# Editing a nanobody against an SgcJ/EcaC family oxidoreductase

The target is an SgcJ/EcaC family oxidoreductase from Betaproteobacteria.

Target sequence: MSTDEEQIRALVEMWLSATAAGDVDTVLDLMAADAMFMSAGQPPMVGREAFARGLTKLLTDNVIRSVSDIQEIVVCGDLAYVRTKLAVTITSKHGKTPMLRNGDTMSILRREADGRWRLSRDANMLVVVA

Starting nanobody, numbered sequentially along the chain: QVQLQESGGGLVQPGGSLRLSCAASGRNFDTSALGWFRQAPGKGREFVASIGGYTKKTDYTDSVKGRFTISRDNAKNTMYLQMNNLKPEDTATYYCARRERARLIRSVSDVDHWGQGTQVTVSS

The two are predicted to dock like this:
């Protein structure tokens, strides 16, 4: 048995490793059906299907590697928030220069009826740095 | 309560085709990974094919690639295995398998629920 904080750390770690492995199904299973992803200057992306289309498109020509430095986790009942510093490297399979993005993120998680924590809302301030 | 029921097995000549079906009950069929395993007499259960929950990505054991096709119809809570160009070495009891996670099934240790099996016999 693990604490809510330990489960949330495991979720973050699993998200990063599954993304690096191109395992879209695992990533989708870590989020709520209506999860919302917000980035500056972009309309919100809502739902597993929309996220899957975006991620699958990137993975067709790229490998994605991420490092997350969790700054805080605050749990209150069946809700939690996680603040991280995130660095993402997107490396082309076709020899183009890798793209690096980093910045802060804020995520809201919810313990769902099956007892599992899932990402419900995500906001990131990632900017291209190379 | 998840229950899985296979159908479509039978006797077929080499080169022939069969379509196996797996009807599922219970919640969350459309988010669960599904798969087919087979077991020949005196051998362990062998992975045949898998299909993911969300992406429906497929994977196959090498000996069936190009001949077998796994698919799913989430509206009917049913998974299928189309088996073409059957060979005597495909003779086995075929089991449908379900994982309560979306990630592809790759081994027996991934499986949470099994069907009872259906016999496929390929005989010259």
């Amino acid at each position: 048995m693990s604490t809510d904080e330990e489960q949330i750390r495991a979720l973050v770690e699993m998200w990063l490793s599954a993304t690096a492995a191109g395992d879209v199904d695992t990533v989708l299973d870590l989020m709520a059906a209506d999860a919302m992803f917000m980035s500056a200057g972009q309309p919100p992306m809502v739902g597993r299907e929309a996220f899957a289309r975006g991620l699958t498109k990137l993975l067709t020509d790229n490998v994605i590697r991420s490092v997350s430095d969790i700054q805080e986790i605050v749990v209150c009942g069946d809700l939690a928030y996680v603040r991280t510093k995130l660095a993402v490297t997107i490396t082309s399979k076709h020899g183009k220069t890798p793209m690096l993005r980093n910045g802060d993120t804020m995520s809201i998680l919810r313990r769902e009826a099956d007892g599992r924590w899932r990402l419900s809302r995500d906001a990131n301030m990632l900017v291209v740095v190379a | 309560q998840v229950q899985l029921q296979e159908s479509g097995g039978g006797l077929v000549q080499p080169g022939g085709s069969l379509r196996l079906s797996c009807a599922a009950s219970g919640r969350n069929f459309d988010t669960s990974a599904l798969g087919w395993f087979r077991q020949a007499p005196g051998k362990g259960r062998e992975f045949v094919a898998s299909i993911g929950g969300y992406t429906k990505k497929t994977d196959y054991t090498d000996s069936v690639k190009g001949r077998f096709t796994i698919s799913r119809d989430n509206a009917k809570n049913t998974m299928y295995l189309q088996m073409n160009n059957l060979k005597p070495e495909d003779t086995a009891t075929y089991y449908c398998a379900r994982r309560e996670r979306a990630r592809l099934i790759r081994s027996v240790s991934d499986v949470d629920h099994w069907g009872q099996g259906t016999q496929v016999t390929v005989s010259s």

All structures here are computer models, and every effect on binding is predicted from them rather than measured.

## 1. What does R101->W do in CDR3?

It ranks worse than the starting design. The binder's R101 lies against target R116, even though both are positively charged. Tryptophan removes that pairing, but the nanobody can no longer be placed reliably on the target, perhaps because a rigid ring fits less readily than a flexible chain.

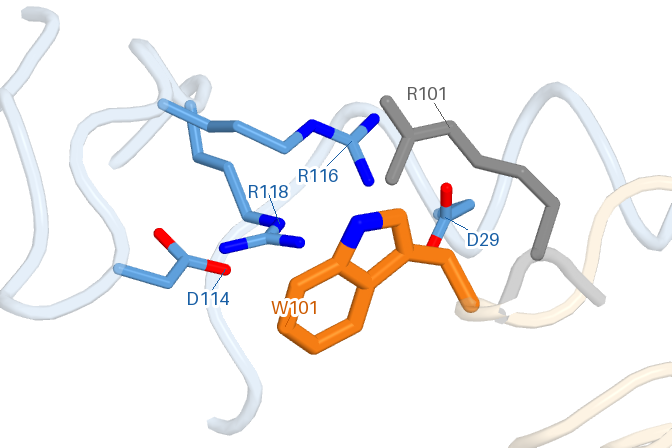
R101->W near target D29, D114, R116 and R118, with the old side chain in gray, the new one in orange and target residues in blue. Only one of the repeated predictions is pictured each time, with dashes for its possible hydrogen bonds; the text follows the consensus of the predictions, so the two can differ.

## 2. How does Y54->F/R101->W fare?

The pair underperforms in silico. In CDR2, Y54 rests against target D25, L28, D29 and R48 and hydrogen-bonds to D29. Phenylalanine keeps the ring but lacks the hydroxyl, and the modelled complex is uncertain. Since R101->W causes such uncertainty alone, this trial says little about the hydroxyl.

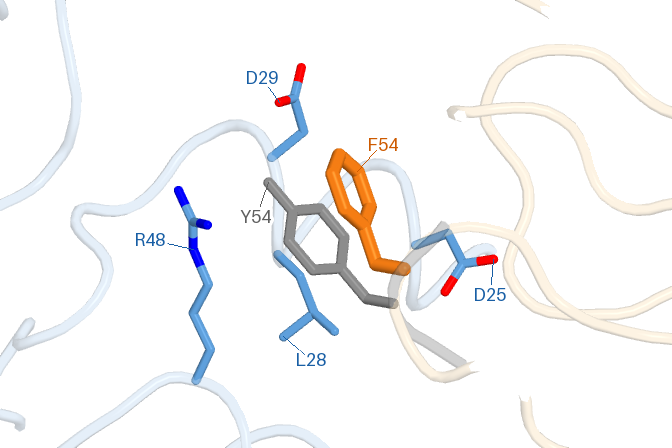
The Y54->F edit with target D25, L28, D29 and R48.

## 3. What comes of T31->G in CDR1?

Predicted binding is stronger, and this variant becomes the parent sequence for further edits. T31 has no consistent contact with the target, whereas G31 grazes target D29. The binder's Y54 also stops packing against target D25. Glycine adds almost no contact, so it may help by giving the loop more room or backbone freedom.

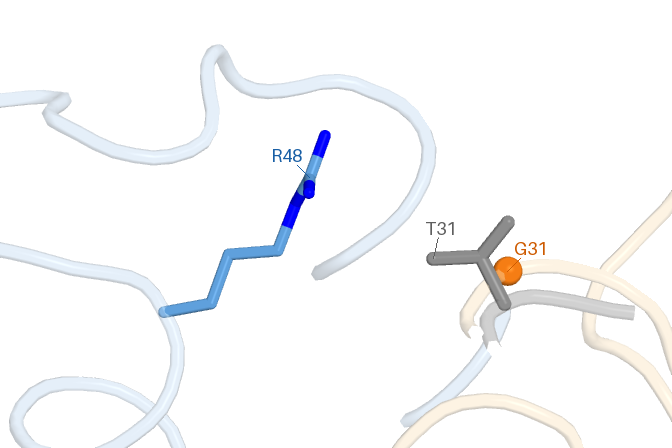
T31->G shown with target R48.

## 4. How does E100->D/R101->V compare?

It is a predicted loss against the parent sequence. Both CDR3 side chains get shorter: D100 loses the glancing contact of E100 with target R116, and V101 trades arginine's packing there for a faint touch on target D29. The binder's A102 also loses its packing against D29. Reduced reach is a plausible cause, but the two edits cannot be separated.

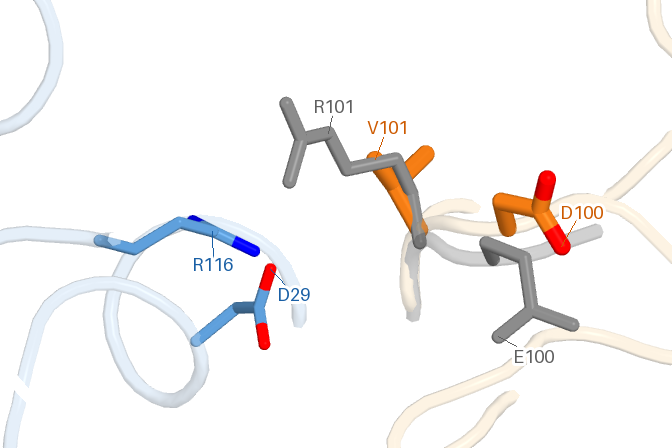
E100->D/R101->V beside target D29 and R116.

## 5. What is the effect of I105->F?

It ranks better and is carried forward. Neither isoleucine nor phenylalanine keeps a contact with the target from this CDR3 position. Elsewhere, the backbone of binder A102 gains a hydrogen bond to target D29, while binder Y54 loses its bond to that residue. The ring may influence how the loop sits, though direct contacts do not explain the gain.

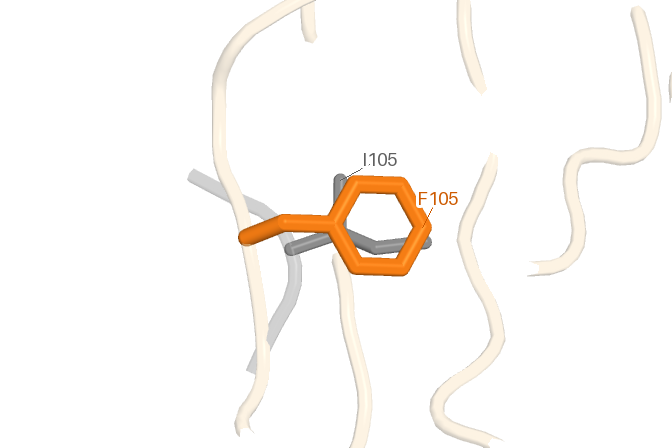
I105->F, with no target residue near enough to draw.

## 6. What happens with G31->T?

This reversal is predicted to be harmful, so G31 stays. Glycine's light touch on target D29 gives way to an equally light one between threonine and target R48, and binder Y54 again packs against target D25. Glycine is thus preferred with either I105 or F105, and a regained contact need not mean a higher rank.

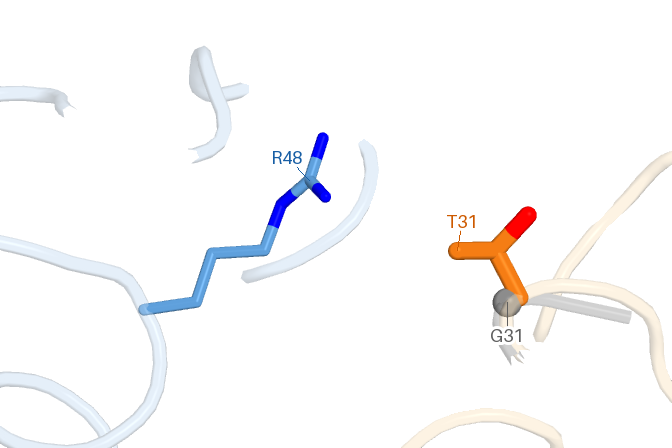
G31->T shown with target R48.

## 7. Where does G52->M/R103->E rank?

It ranks far worse, with no dependable model of the complex. In the parent sequence, G52 of CDR2 just reaches target D25, and R103 of CDR3 forms a salt bridge with target D23. Glutamate would face D23 with a like charge, and methionine may crowd D25. Either edit, or both, could be responsible.

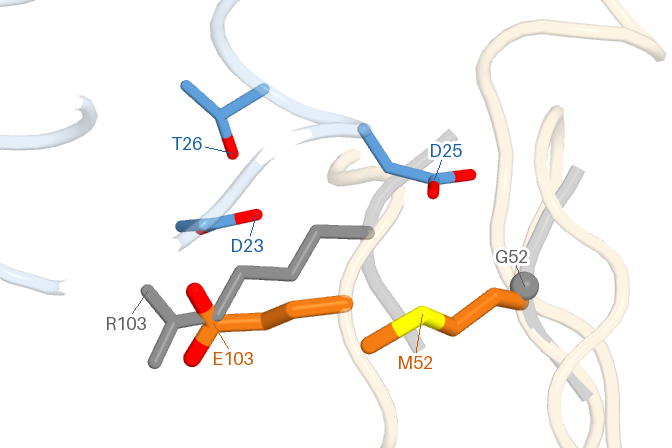
G52->M/R103->E with target D23, D25 and T26.

## 8. What does A102->I change?

Predicted binding is much weaker. The binder's A102 nestles against D25 and D29 on a target helix, with its backbone hydrogen-bonded to D29. With isoleucine, the nanobody's placement becomes uncertain. A larger, branched side chain probably does not fit where the loop comes this close.

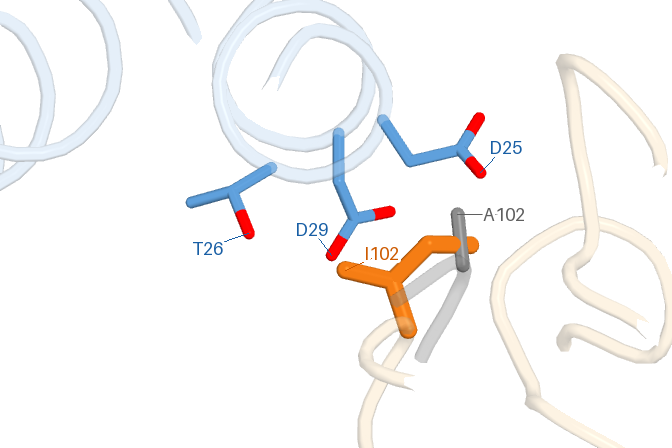
A102->I beside target D25, T26 and D29.

## 9. How does R101->G perform?

It underperforms by a wide margin in silico. Glycine gives up arginine's contact with target R116, and binder A102 loses its backbone bond to target D29. Hydrogen bonds gained from binder R27 to the target A113 backbone and from binder Y54 to D29 do not compensate. Arginine's packing or its influence on loop shape may outweigh any repulsion from R116.

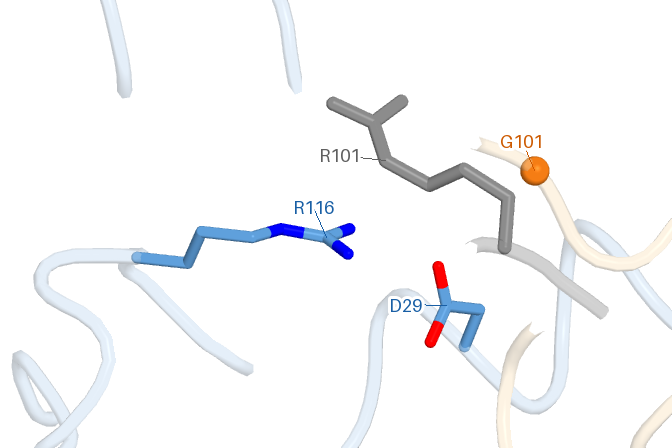
R101->G with target D29 and R116.

## 10. What follows from G53->W/R101->F?

The result is a large predicted loss. In the parent sequence, G53 skims target D25 and R101 leans on target R116, but with two aromatic replacements no convincing arrangement emerges. Tryptophan may overfill the space next to binder Y54. However, other replacements of R101 also rank worse, so the loss cannot be assigned to position 53 alone.

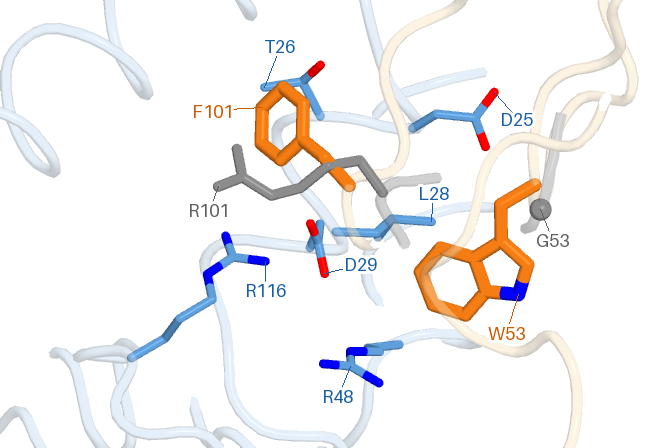
G53->W/R101->F among target D25, T26, L28, D29, R48 and R116.

## 11. What does Y54->E/K56->F do in CDR2?

The pair is predicted to be very harmful, and its contacts cannot be modelled with confidence. In the parent sequence, Y54 lies against target L28, D29 and R48 and hydrogen-bonds to R48, while K56 lightly meets target D25. The edits remove the tyrosine ring and make the loop more negative, which probably suits this acidic patch poorly.

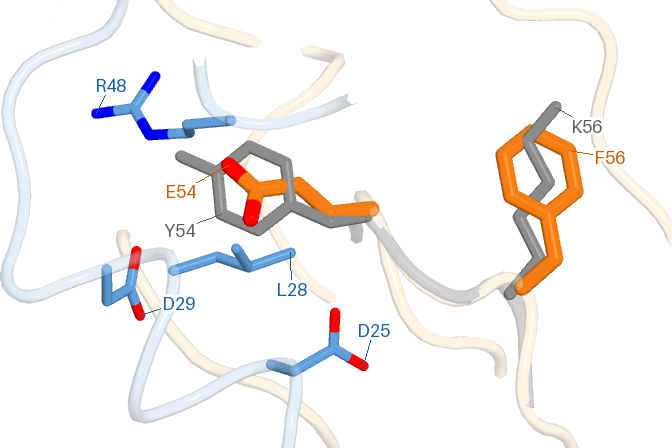
Y54->E/K56->F overlaid on the earlier design's pose, with target D25, L28, D29 and R48.

## 12. How does A102->S fare?

Predicted binding is weaker. Serine stays against target D25 and adds a hydrogen bond to its backbone, but alanine's packing and backbone bond with target D29 are gone. The new bond may not repay those losses and the cost of burying a hydroxyl. The setback is smaller than with isoleucine, consistent with a tight space.

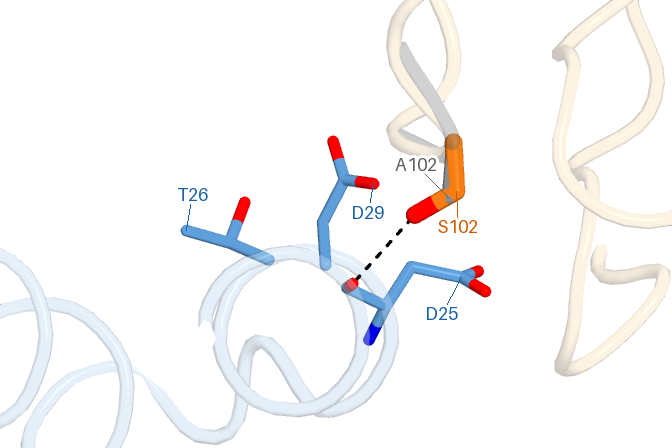
A102->S beside target D25, T26 and D29.

## 13. What comes of T55->H/E100->D?

It ranks far worse and yields no trustworthy placement. The binder's T55 sits against target V24 and D25, hydrogen-bonding to D25 through both backbone and side chain. Binder E100 only brushes target R116. The bulkier histidine probably cannot reproduce threonine's bonding geometry, although neither edit is tested alone.

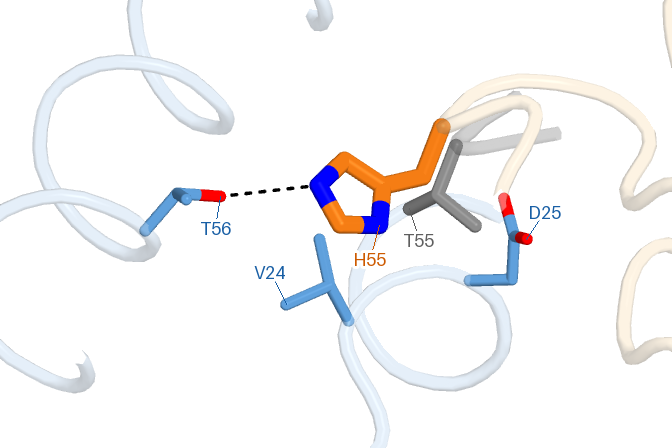
The T55->H edit with target V24, D25 and T56.

## 14. How does G52->S/R99->S compare?

It outperforms the parent sequence in silico, and both edits are kept. Where G52 hardly meets target D25, S52 packs against it and forms a hydrogen bond. Position 99 has no lasting target contact before or after.

The binder's Y54 regains its packing with D25 and its hydrogen bond to target D29. Meanwhile, binder R101 leaves the like-charged target R116, and binder A102 loses its backbone bond to D29. A small hydroxyl donor beside a carboxylate is an appealing explanation, but R99->S may contribute by reshaping CDR3.

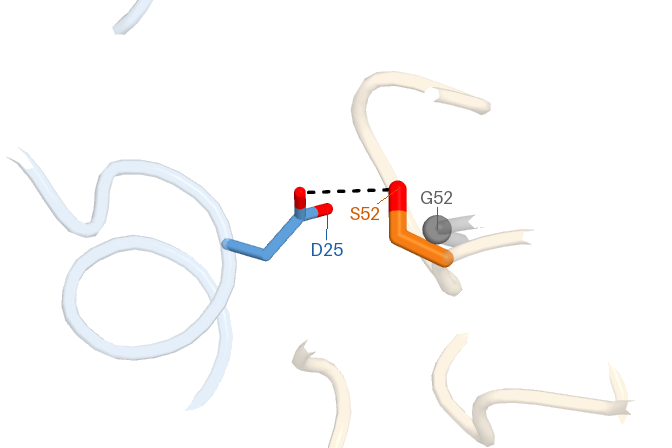
The G52->S edit beside target D25.

## 15. What does Y54->F do on its own?

It is a predicted loss. Phenylalanine preserves the backbone bond to target D25 and the packing against target D25, L28, D29 and R48. Only the hydrogen bond to D29 disappears, which suggests that the tyrosine hydroxyl is useful in this parent sequence.

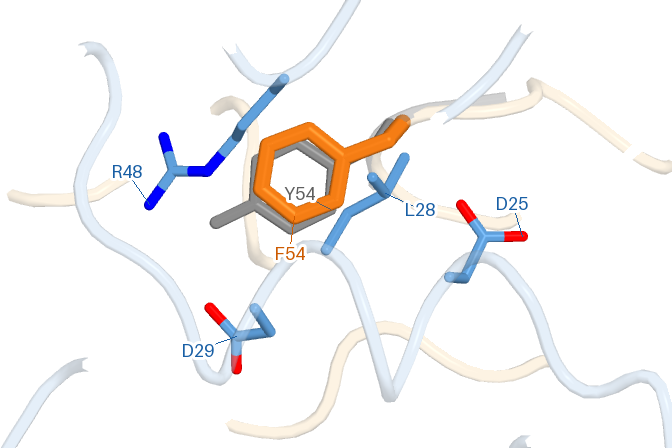
Y54->F with target D25, L28, D29 and R48.

## 16. What happens with Y54->R?

Predicted binding is far weaker. Arginine might seem a match for target D25 and D29, yet the model finds no reliable fit to replace tyrosine's contacts. The site also includes the target's hydrophobic L28 and positive R48, which probably suit a neutral aromatic ring better than another positive charge.

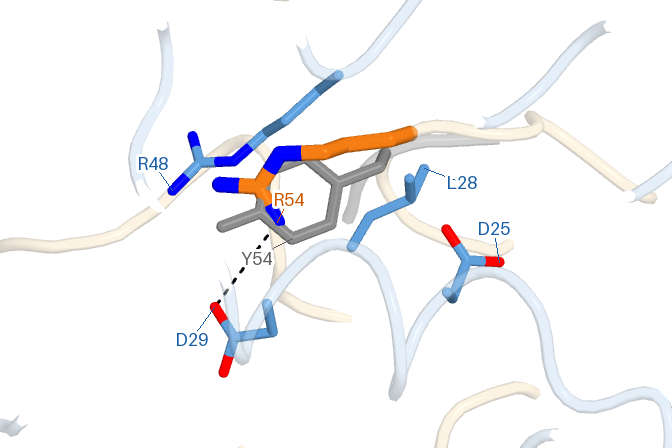
Y54->R with target D25, L28, D29 and R48.

## 17. Where does S52->E rank?

It ranks far worse than the parent sequence. The binder's S52 hydrogen-bonds to target D25, whereas the glutamate variant has no well-defined position on the target. A longer, negatively charged side chain would be expected both to crowd that aspartate and to repel it.

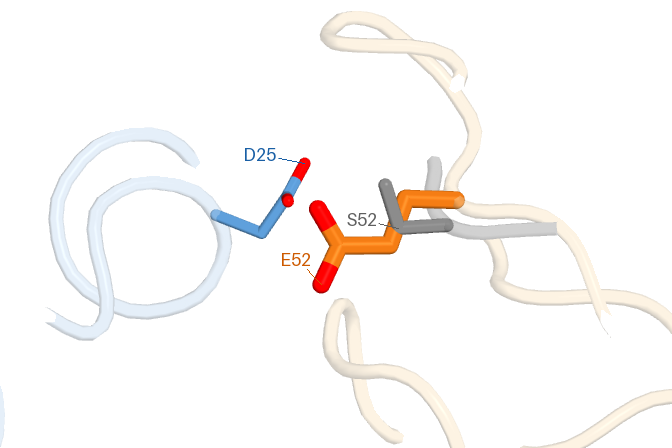
S52->E overlaid on the earlier design's pose, with target D25.

## 18. What is the effect of D110->S?

It is predicted to be harmless, ranking about the same, and is not carried forward. Neither residue at this CDR3 position holds a contact with the target. The binder's R27 gains packing against target D114, with no evident benefit.

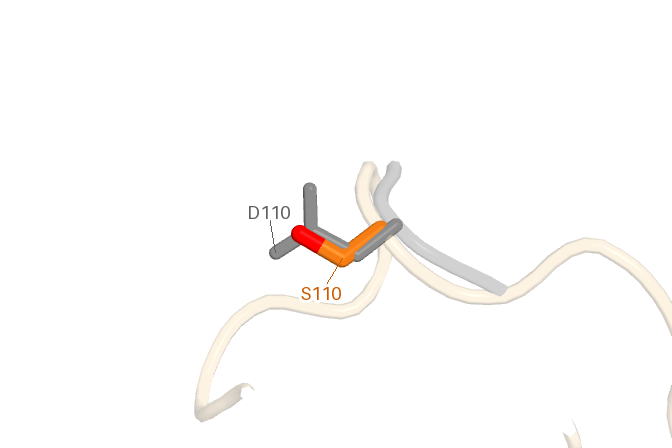
D110->S, with no target residue near enough to draw.

## What does this target want from a binder?

The best design comes from trial 14 and carries T31->G/G52->S/R99->S/I105->F. It ranks far better than the start, and its interface is modelled with confidence.

Final sequence: QVQLQESGGGLVQPGGSLRLSCAASGRNFDGSALGWFRQAPGKGREFVASISGYTKKTDYTDSVKGRFTISRDNAKNTMYLQMNNLKPEDTATYYCARSERARLFRSVSDVDHWGQGTQVTVSS

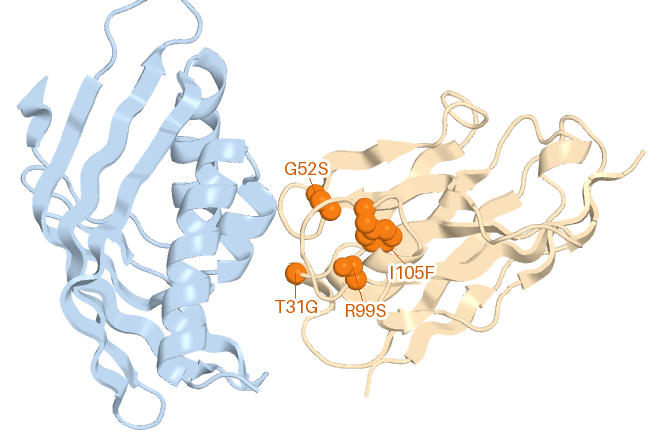
The whole final complex, with the target in pale blue, the binder in pale orange and side chains that differ from the start as orange spheres.

The predictions favor a binder that meets the acidic helix around target D25 and D29 with compact hydrogen-bond donors and an aromatic ring. In CDR2, S52 and T55 offer small hydroxyl side chains to D25, supported by backbone bonds from Y54 and T55. Position 54 does best with tyrosine, whose ring also covers target L28 and R48 and whose hydroxyl reaches D29.

In CDR3, the predictions favor a small, nonpolar alanine at 102. R103 lies against target D23, although its earlier salt bridge is absent from the final model. Arginine remains the best residue tried at 101, despite having no steady contact in that model. G31 and F105 appear to help indirectly, while S99 is supported only together with S52.

The predictions argue against bulk at 102, an acid at 52 and loss of the ring or hydroxyl at 54. Large side chains at 52, 53, 55 or 56 and an acid at 103 also look risky, though that evidence comes mostly from paired edits.